User: The target is a glutaredoxin-like domain protein from Chloroflexota: MALMQEKDRKAVQGAFTGLNRPVDIVLFTSAESGEYSEVTQELLQEVVALHPMLSLHVYDLDQDSAYAAELGVDKAPGIVFLVGEERQNHGLRFAGLPSGYEFASLIEAIRLAGGAVQPDLQPATMALLETIQSPMHLQVFVTPTCPYCPRAVVMAYRLALASPYISAEGIEVTEFPELGDRYAVMGVPKTVIDDLVHIEGAVPEGMMVNKLREAIAAAA

The starting design is a 67-residue minibinder: SEKLKLVVLVIRDKEKGKVRLIVSIEEGGKERLYEYFKDDANEEEIEEFLKEKFGENIEVEFFFFFN

A model of the two together, with the target as the first chain:
Amino acid sequence: MALMQEKDRKAVQGAFTGLNRPVDIVLFTSAESGEYSEVTQELLQEVVALHPMLSLHVYDLDQDSAYAAELGVDKAPGIVFLVGEERQNHGLRFAGLPSGYEFASLIEAIRLAGGAVQPDLQPATMALLETIQSPMHLQVFVTPTCPYCPRAVVMAYRLALASPYISAEGIEVTEFPELGDRYAVMGVPKTVIDDLVHIEGAVPEGMMVNKLREAIAAAA
Amino acid sequence: SEKLKLVVLVIRDKEKGKVRLIVSIEEGGKERLYEYFKDDANEEEIEEFLKEKFGENIEVEFFFFFN
Repeated sequence: MALMQEKDRKAVQGAFTGLNRPVDIVLFTSAESGEYSEVTQELLQEVVALHPMLSLHVYDLDQDSAYAAELGVDKAPGIVFLVGEERQNHGLRFAGLPSGYEFASLIEAIRLAGGAVQPDLQPATMALLETIQSPMHLQVFVTPTCPYCPRAVVMAYRLALASPYISAEGIEVTEFPELGDRYAVMGVPKTVIDDLVHIEGAVPEGMMVNKLREAIAAAA
Repeated sequence: SEKLKLVVLVIRDKEKGKVRLIVSIEEGGKERLYEYFKDDANEEEIEEFLKEKFGENIEVEFFFFFN
């Protein structure tokens, strides 16, 4: 049973025409996440079938915990987009089922990882990123029904690709209510940088730069 | 007459006969979330519940997920 409609399949195929390096998509599943892991695996199987540069590699969060930890995955369904023939970990992750509007986040993550689109960050942003020399993790809380959420997730992915120190994880918050409670997620999108800086809504790149500066300062 | 638009994610727990509702309301470039737990209900019953919470002048769009 296909999860993508024919119109969506054709649009995705078009979006993938610029892929110029492999993207190995790693999925961690768990019995605990049940139907969400099963549907996520089915969705990803359909997506990777649309381009030869894409492959899906499925693991169990509990049985393969060492590999999950290596990739930074602590939740299921947990998705990692590994870049190129060397399977480089640029810290592009998604926790939960990327459905609804988040399907756009999934497709754009693949396009970014596969080189079909560039991070395309402003010079001021790139200059700031060059000053970051220690790990920085962006968590972007989303729901499938939120039209603003992909913008925030994709912004974080662009930053992660442009800096070896930045990792970015989209998190479908309804699947992880304890995490939503921990960060007081009362609206989406919400970006949390290293438990230090909280960003409400999808913000322009200039404002993101200011928030990154705040996070750098708070960490010092 | 402008209606308040609610986008409602319906998460059903069929084994327990419960439903979790995540109600989203657009708020200046983001979605404000409200969460409710109740006994399992059809769309008409959920809409009536939401009218009690948000008023009669609402427009509800449902989105269903697995549970």

How does it sit on the target?

Expert: All structures and outcomes here are computed, with none measured by experiment. The binder's third strand forms backbone hydrogen bonds from Glu31 to target Val188 and from Leu33 to target Met186. Binder Leu9, Arg20 and Ile22 gather around target Thr174, while Val7 and Phe63 rest on target Thr145. In the binder's tail, Phe65 and Phe66 reach the target helix carrying Glu35, Tyr36 and Val39. This design is the first incumbent, the one a mutant is built from and compared with.

User: Binder Gly29, in a loop, grazes target Tyr148, Gly201 and Ala202, and Lys30 forms a salt bridge with target Glu200. Is Gly29 to Leu with Lys30 to Phe harmful or helpful?

Expert: Very harmful, by prediction, and no reliable pose emerges. The loop may need glycine's backbone freedom, though the substitutions are not separated.

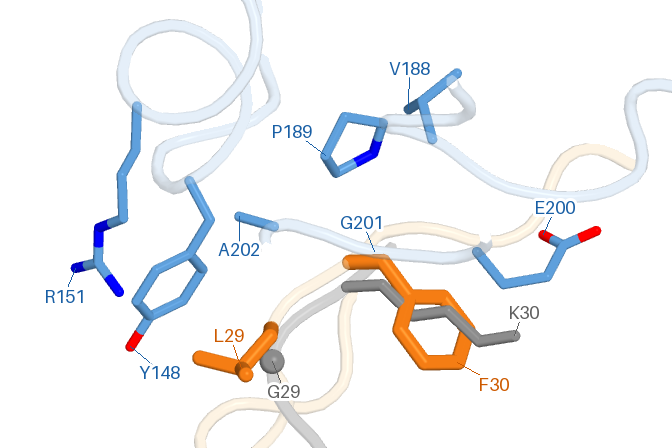
Gly29 to Leu and Lys30 to Phe near target Tyr148 and Glu200, with old side chains gray, new ones orange and target residues blue. In every panel, a dashed line is a polar contact in that particular model; a bond that most other predictions lack is treated as absent in the text.

User: Binder Val7 lies against target Thr145, and Arg32 brushes target Met186 and Gly187. Does Val7 to Asn with Arg32 to Tyr reduce the binder's hold?

Expert: Yes, the predicted hold is greatly reduced, and the binder cannot be placed with confidence. Polar asparagine may be a poor replacement for a strand-favoring valine.

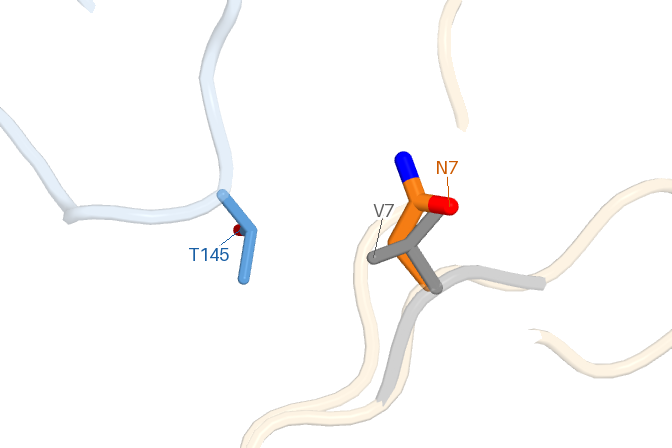
Val7 to Asn beside target Thr145.

User: Binder Ile22 touches target Thr174, and Glu31 lies on target Cys146 and Pro147. What is the net effect of Ile22 to Val with Glu31 to Phe?

Expert: A net gain in predicted binding, so both enter the incumbent. Val22 still touches Thr174. Phe31 keeps the old contacts and backbone bond and adds target Thr145 and Tyr148, while binder Lys30 now meets target Gly201. The ring's wider coverage of this uncharged patch may help, but Val22 could also contribute.

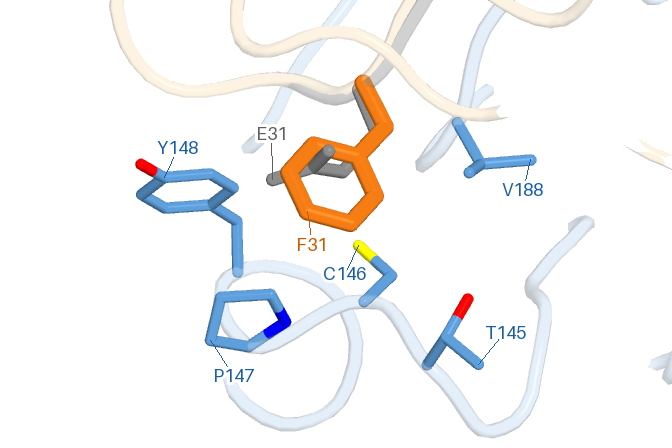
Glu31 to Phe among target Cys146, Pro147 and Tyr148.

User: Binder Glu26 hydrogen-bonds to target Tyr148, and Leu33 nestles against target Thr143 and Met186 through Val188. Verdict on Glu26 to Gln with Leu33 to Pro?

Expert: Strongly detrimental in the prediction, with no dependable pose. Proline lacks an amide hydrogen and distorts strands, so it probably upsets the pairing with target Met186.

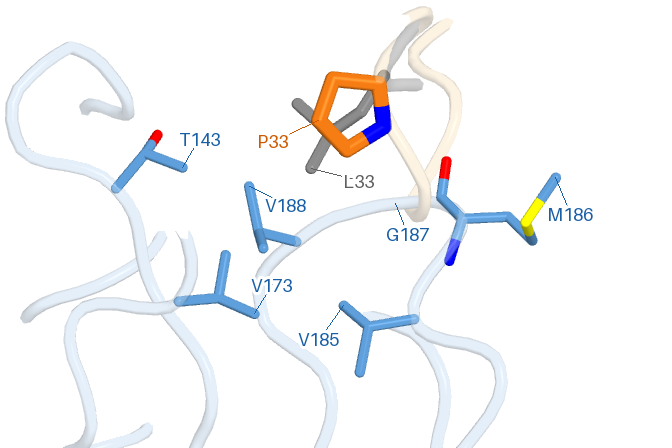
Leu33 to Pro, overlaid on the earlier pose, near target Thr143 and Met186.

User: Binder Arg20 touches target Thr174 and hydrogen-bonds to its backbone, while Phe63 covers target Thr145. Is Arg20 to Leu with Phe63 to Thr harmful or helpful?

Expert: It is predicted to be very harmful, leaving the placement uncertain. Leucine's side chain cannot make that bond and threonine covers less surface, so either loss could matter.

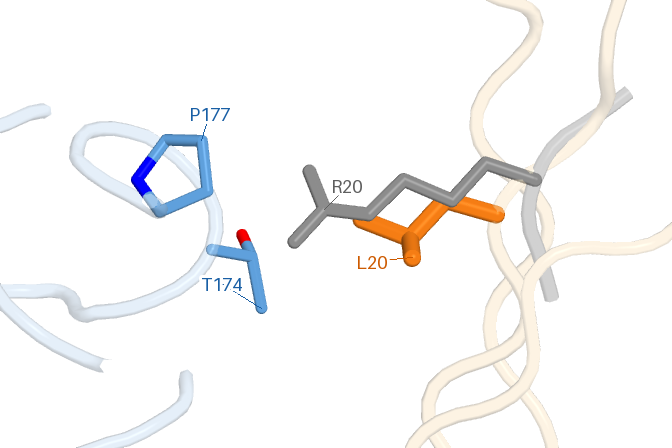
Arg20 to Leu, overlaid on the earlier pose, near target Thr174 and Pro177.

User: At those same contacts, does Arg20 to Ile with Phe63 to Ser loosen the hold?

Expert: Yes, the modelled hold is far weaker, again without a trustworthy pose. The same hydrogen-bond donor and aromatic ring are removed, which suggests a shared cause.

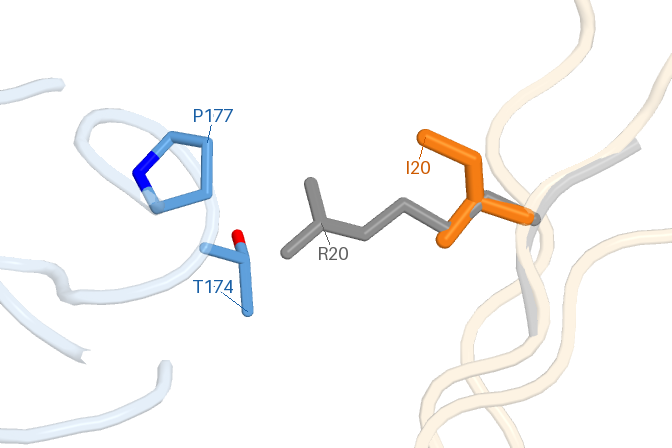
Arg20 to Ile, overlaid on the earlier pose, beside target Thr174 and Pro177.

User: Binder Lys14 has no lasting target contact, and Lys30 touches target Gly201. What is the net effect of Lys14 to Tyr with Lys30 to Ile?

Expert: A gain in computed binding, and both join the incumbent. Ile30 lies across target Gly187, Glu200 and Gly201, while Tyr14 finds no steady partner. Binder Phe65 gains target Leu97, but Phe31 loses target Thr145 and Cys146, and Leu33 loses target Gly187. Isoleucine plausibly suits the backbone that those glycines leave exposed, though an indirect effect of Tyr14 remains possible.

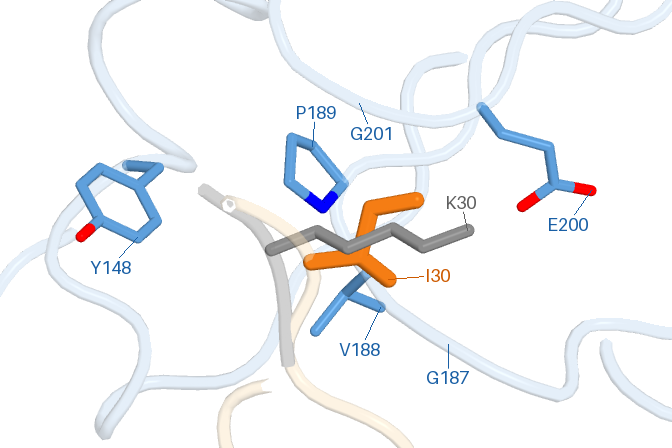
Lys30 to Ile near target Gly187, Glu200 and Gly201.

User: Binder Ser24 skims target Thr145, and Leu33 contacts target Thr143, Met186 and Val188. Verdict on Ser24 to Gln with Leu33 to Arg?

Expert: Highly detrimental, as modelled. Gln24 hydrogen-bonds to target Thr143 and Thr145, and Arg33 to the backbone of target Val185. However, Arg33 trades Thr143 and Val188 for target Val173 and Gly187, and binder Phe65 leaves target Leu97. The added bonds may not repay the cost of burying polar groups.

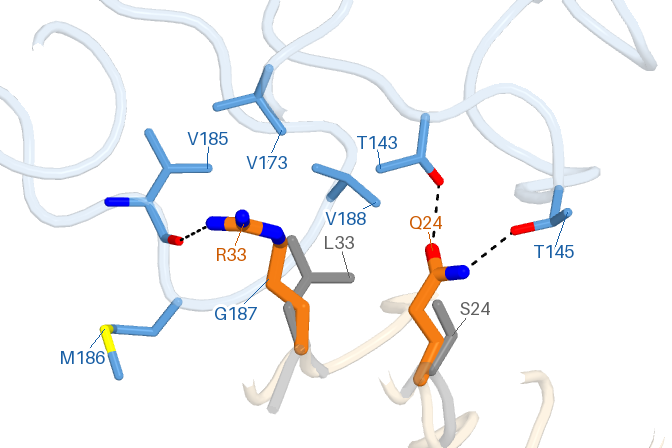
Ser24 to Gln and Leu33 to Arg around target Thr143, Thr145 and Val185.

User: Binder Leu9 meets target Thr174, and Phe66 spans target Glu35, Tyr36 and Val39. Does Leu9 to Ser with Phe66 to Val harm or help the complex?

Expert: It harms the predicted complex. Ser9 only grazes target Thr145, Val66 keeps just Glu35, and binder Phe65 loses target Tyr36 and Leu97. The shorter side chains probably leave the interface underfilled.

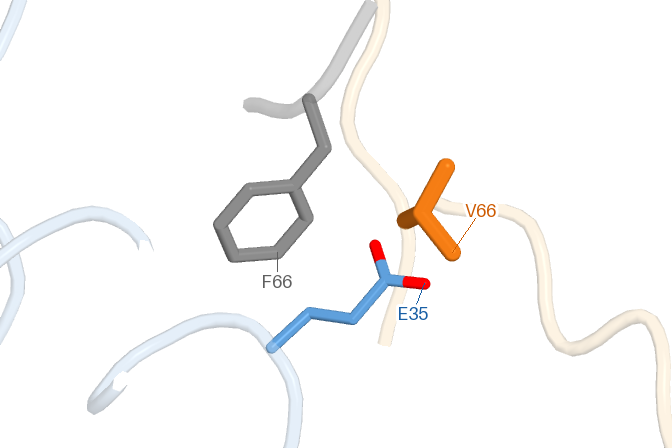
Phe66 to Val beside target Glu35, with the old binder overlaid on the new pose.

User: Binder Phe31 rests on target Pro147 and Tyr148, and Phe65 on target Tyr36, Leu97, Pro144 and Glu172. Does Phe31 to Val with Phe65 to Leu weaken the hold?

Expert: Yes, the expected hold drops sharply. No credible pose results, so contacts cannot show which substitution is responsible.

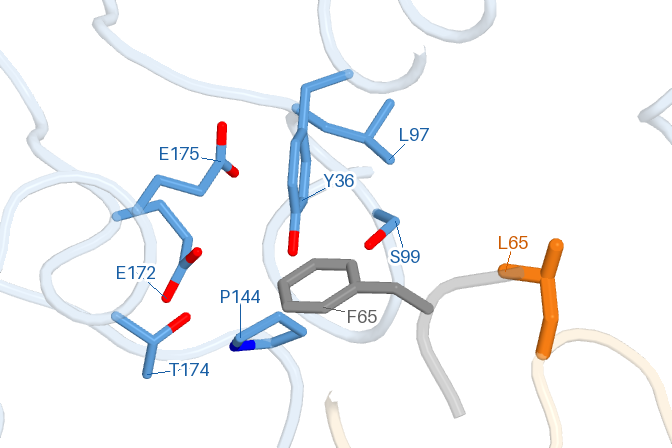
Phe65 to Leu, overlaid on the earlier pose, near target Tyr36, Leu97 and Pro144.

User: Binder Phe65 and Phe66 both touch target Tyr36. What is the net effect of Phe65 to Leu with Phe66 to Leu?

Expert: A large loss in predicted binding, with no settled placement. Removing both rings together may leave too little surface against the target helix.

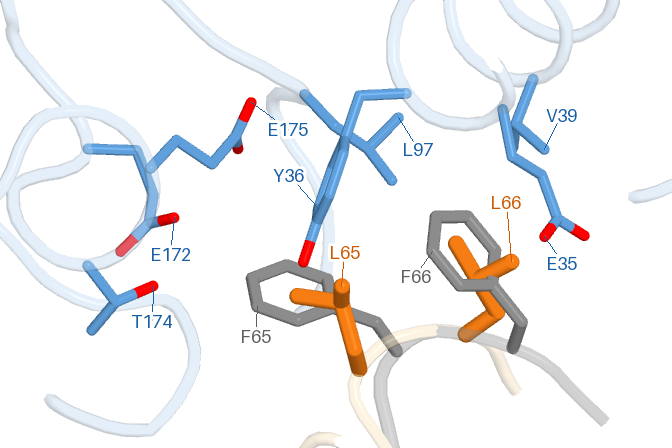
Phe65 to Leu and Phe66 to Leu, overlaid on the earlier pose, by target Glu35, Tyr36 and Val39.

User: With binder Arg20 bonded to target Thr174 and Phe65 against target Tyr36 and Leu97, what is the verdict on Arg20 to Tyr with Phe65 to Tyr?

Expert: Severely detrimental by computation, and the pose is unresolved. Tyrosine may fail to reproduce arginine's bond, or the extra hydroxyl at position 65 may fit poorly.

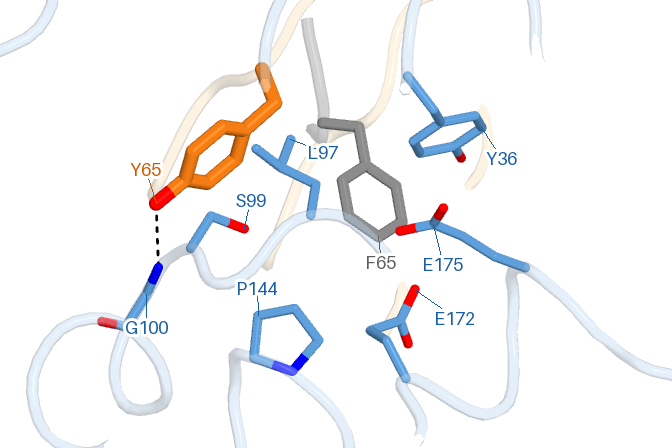
Phe65 to Tyr among target Tyr36, Leu97 and Pro144.

User: Binder Val22 contacts target Thr174, and Phe31 target Pro147 and Tyr148. Is Val22 to Leu with Phe31 to Trp harmful or helpful?

Expert: Very harmful in the model. Leu22 adds target Thr143, Trp31 adds target Cys146 and binder Leu33 regains target Gly187, while Phe65 loses target Leu97. These contacts do not explain so large a drop, though crowding is possible.

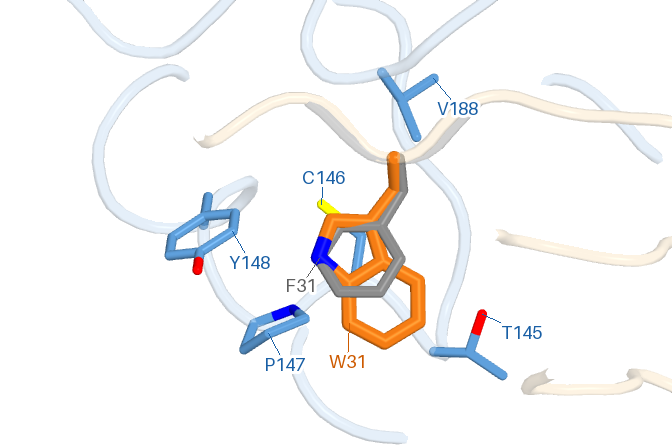
Phe31 to Trp beside target Cys146, Pro147 and Tyr148.

User: Binder Arg20 and Glu26 hydrogen-bond to target Thr174 and Tyr148, respectively. Does Arg20 to Phe with Glu26 to Asp reduce the hold?

Expert: Yes, the predicted hold is much reduced, and the mutant has no convincing pose. Phenylalanine's ring cannot donate the bond, and the shorter aspartate may not reach its partner.

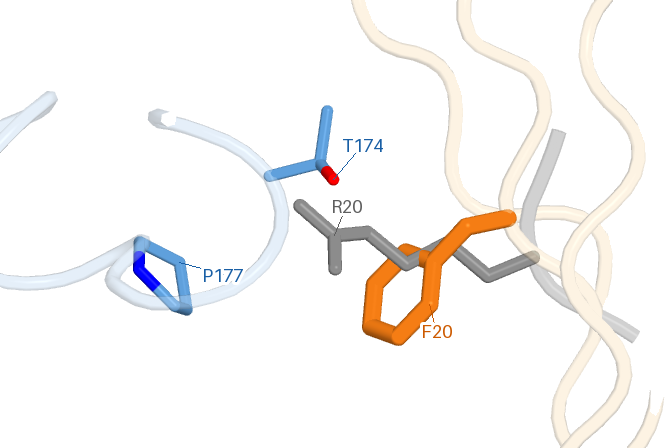
Arg20 to Phe, overlaid on the earlier pose, near target Thr174 and Pro177.

User: Binder Leu33 fits against target Thr143, Met186 and Val188, and Phe66 against the target helix. What is the net effect of Leu33 to Val with Phe66 to Met?

Expert: A large loss in modelled binding. Val33 retains only the backbone bond to Met186, and Met66 scarcely reaches target Val39. Strand pairing seems insufficient without side-chain packing at these sites.

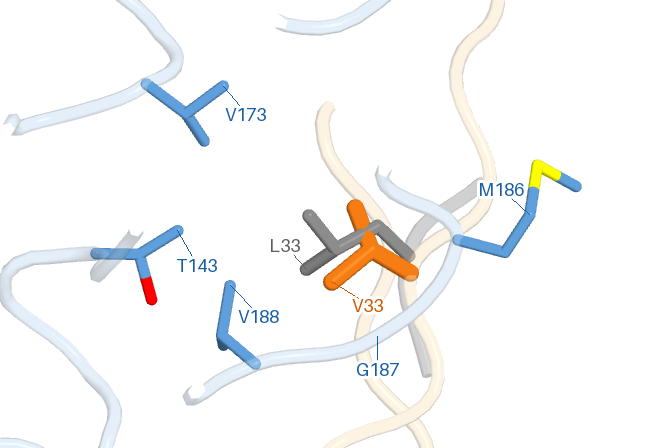
Leu33 to Val near target Thr143, Met186 and Val188.

User: Binder Val22 still sits on target Thr174, and Phe31 on target Pro147 and Tyr148. Verdict on Val22 to Arg with Phe31 to Asp?

Expert: Predicted to be strongly detrimental, with no reliable arrangement. Arginine may be too bulky there, and aspartate holds its charge close to a backbone that pairs with the target.

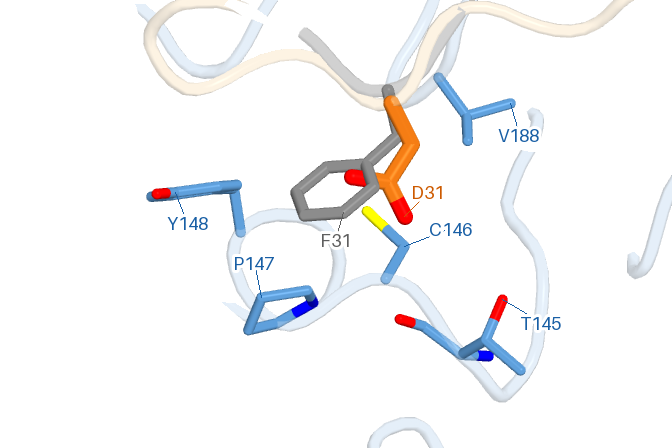
Phe31 to Asp near target Pro147, Tyr148 and Val188.

User: Binder Phe31 has those same partners, and Phe65 touches target Tyr36, Leu97, Pro144 and Glu172. Is Phe31 to Ser with Phe65 to Leu harmful or helpful?

Expert: Helpful, by prediction, and this mutant becomes the incumbent. Ser31 touches target Cys146 and keeps the backbone bond to target Val188. Leu65 retains only Tyr36, and binder Glu26 gains target Pro147. The much poorer mutant with Val31 and Leu65 differs only at position 31, so serine is favored over valine here. Valine's branching next to the backbone may hinder pairing, but the contacts do not explain the gain over the two phenylalanines.

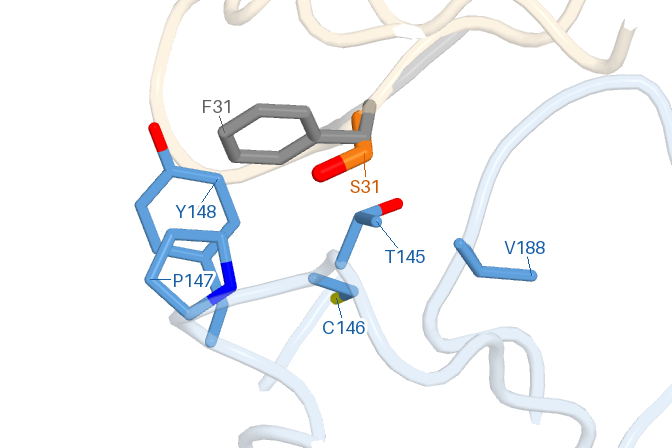
Phe31 to Ser beside target Cys146, Pro147 and Val188.

User: Binder Ile30 lies on target Gly187, Glu200 and Gly201, and Ser31 on target Cys146. Does Ile30 to Phe with Ser31 to Met weaken the hold?

Expert: No, the predicted hold is about the same, and the incumbent stays. Phe30 exchanges Gly201 for target Val188, and Met31 adds target Pro147 and Tyr148. Binder Leu33 and Phe66 gain target Gly187 and Leu97, respectively, while Leu9 and Glu26 lose target Thr174 and Pro147, so the changes may cancel. Tolerance of Phe30 here also casts suspicion on Leu29 in the first mutant.

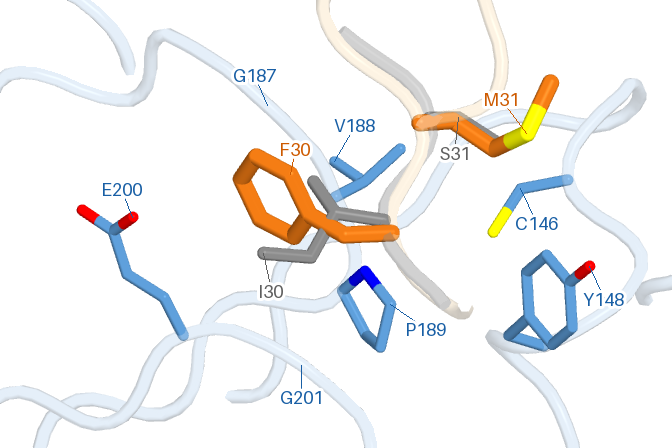
Ile30 to Phe and Ser31 to Met near target Cys146, Val188 and Glu200.

User: Which design is best overall?

Expert: The incumbent carrying Lys14 to Tyr, Ile22 to Val, Lys30 to Ile, Glu31 to Ser and Phe65 to Leu. It has a confidently modelled interface and is predicted to bind far better than the start: SEKLKLVVLVIRDYEKGKVRLVVSIEEGGISRLYEYFKDDANEEEIEEFLKEKFGENIEVEFFFLFN

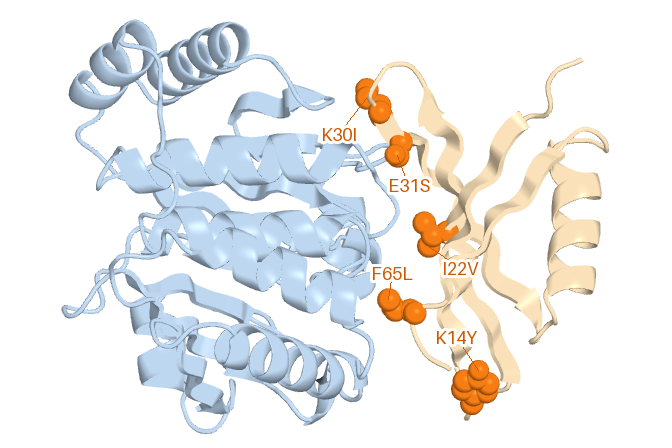
The whole final complex, with the target pale blue, the binder pale orange and side chains that differ from the start as orange spheres.

User: What does this target want from a binder?

Expert: The predictions favor a strand whose positions 31 and 33 pair with the backbone of target Val188 and Met186. Along that binder strand, they favor leucine at 33 and a hydrophobic residue such as isoleucine at 30. Position 31 need not be large: serine serves, and methionine and phenylalanine are accommodated.

Around target Thr174 and Thr145, the favored binder offers nonpolar Val7, Leu9, Val22 and Phe63. Binder Arg20, Ser24 and Glu26 supply hydrogen bonds to target Thr174, Thr145 and Tyr148. Against the target helix, the predictions favor an aromatic ring at binder position 66, with leucine sufficient at 65.

They disfavor binders that replace Gly29, Arg20, Glu26, Leu33 or Phe66, put polar residues at 7, 9 or 63, put leucine or arginine at 22, or carry valine, aspartate or tryptophan at 31. Because the substitutions come in pairs, most of these single-position preferences remain inferences.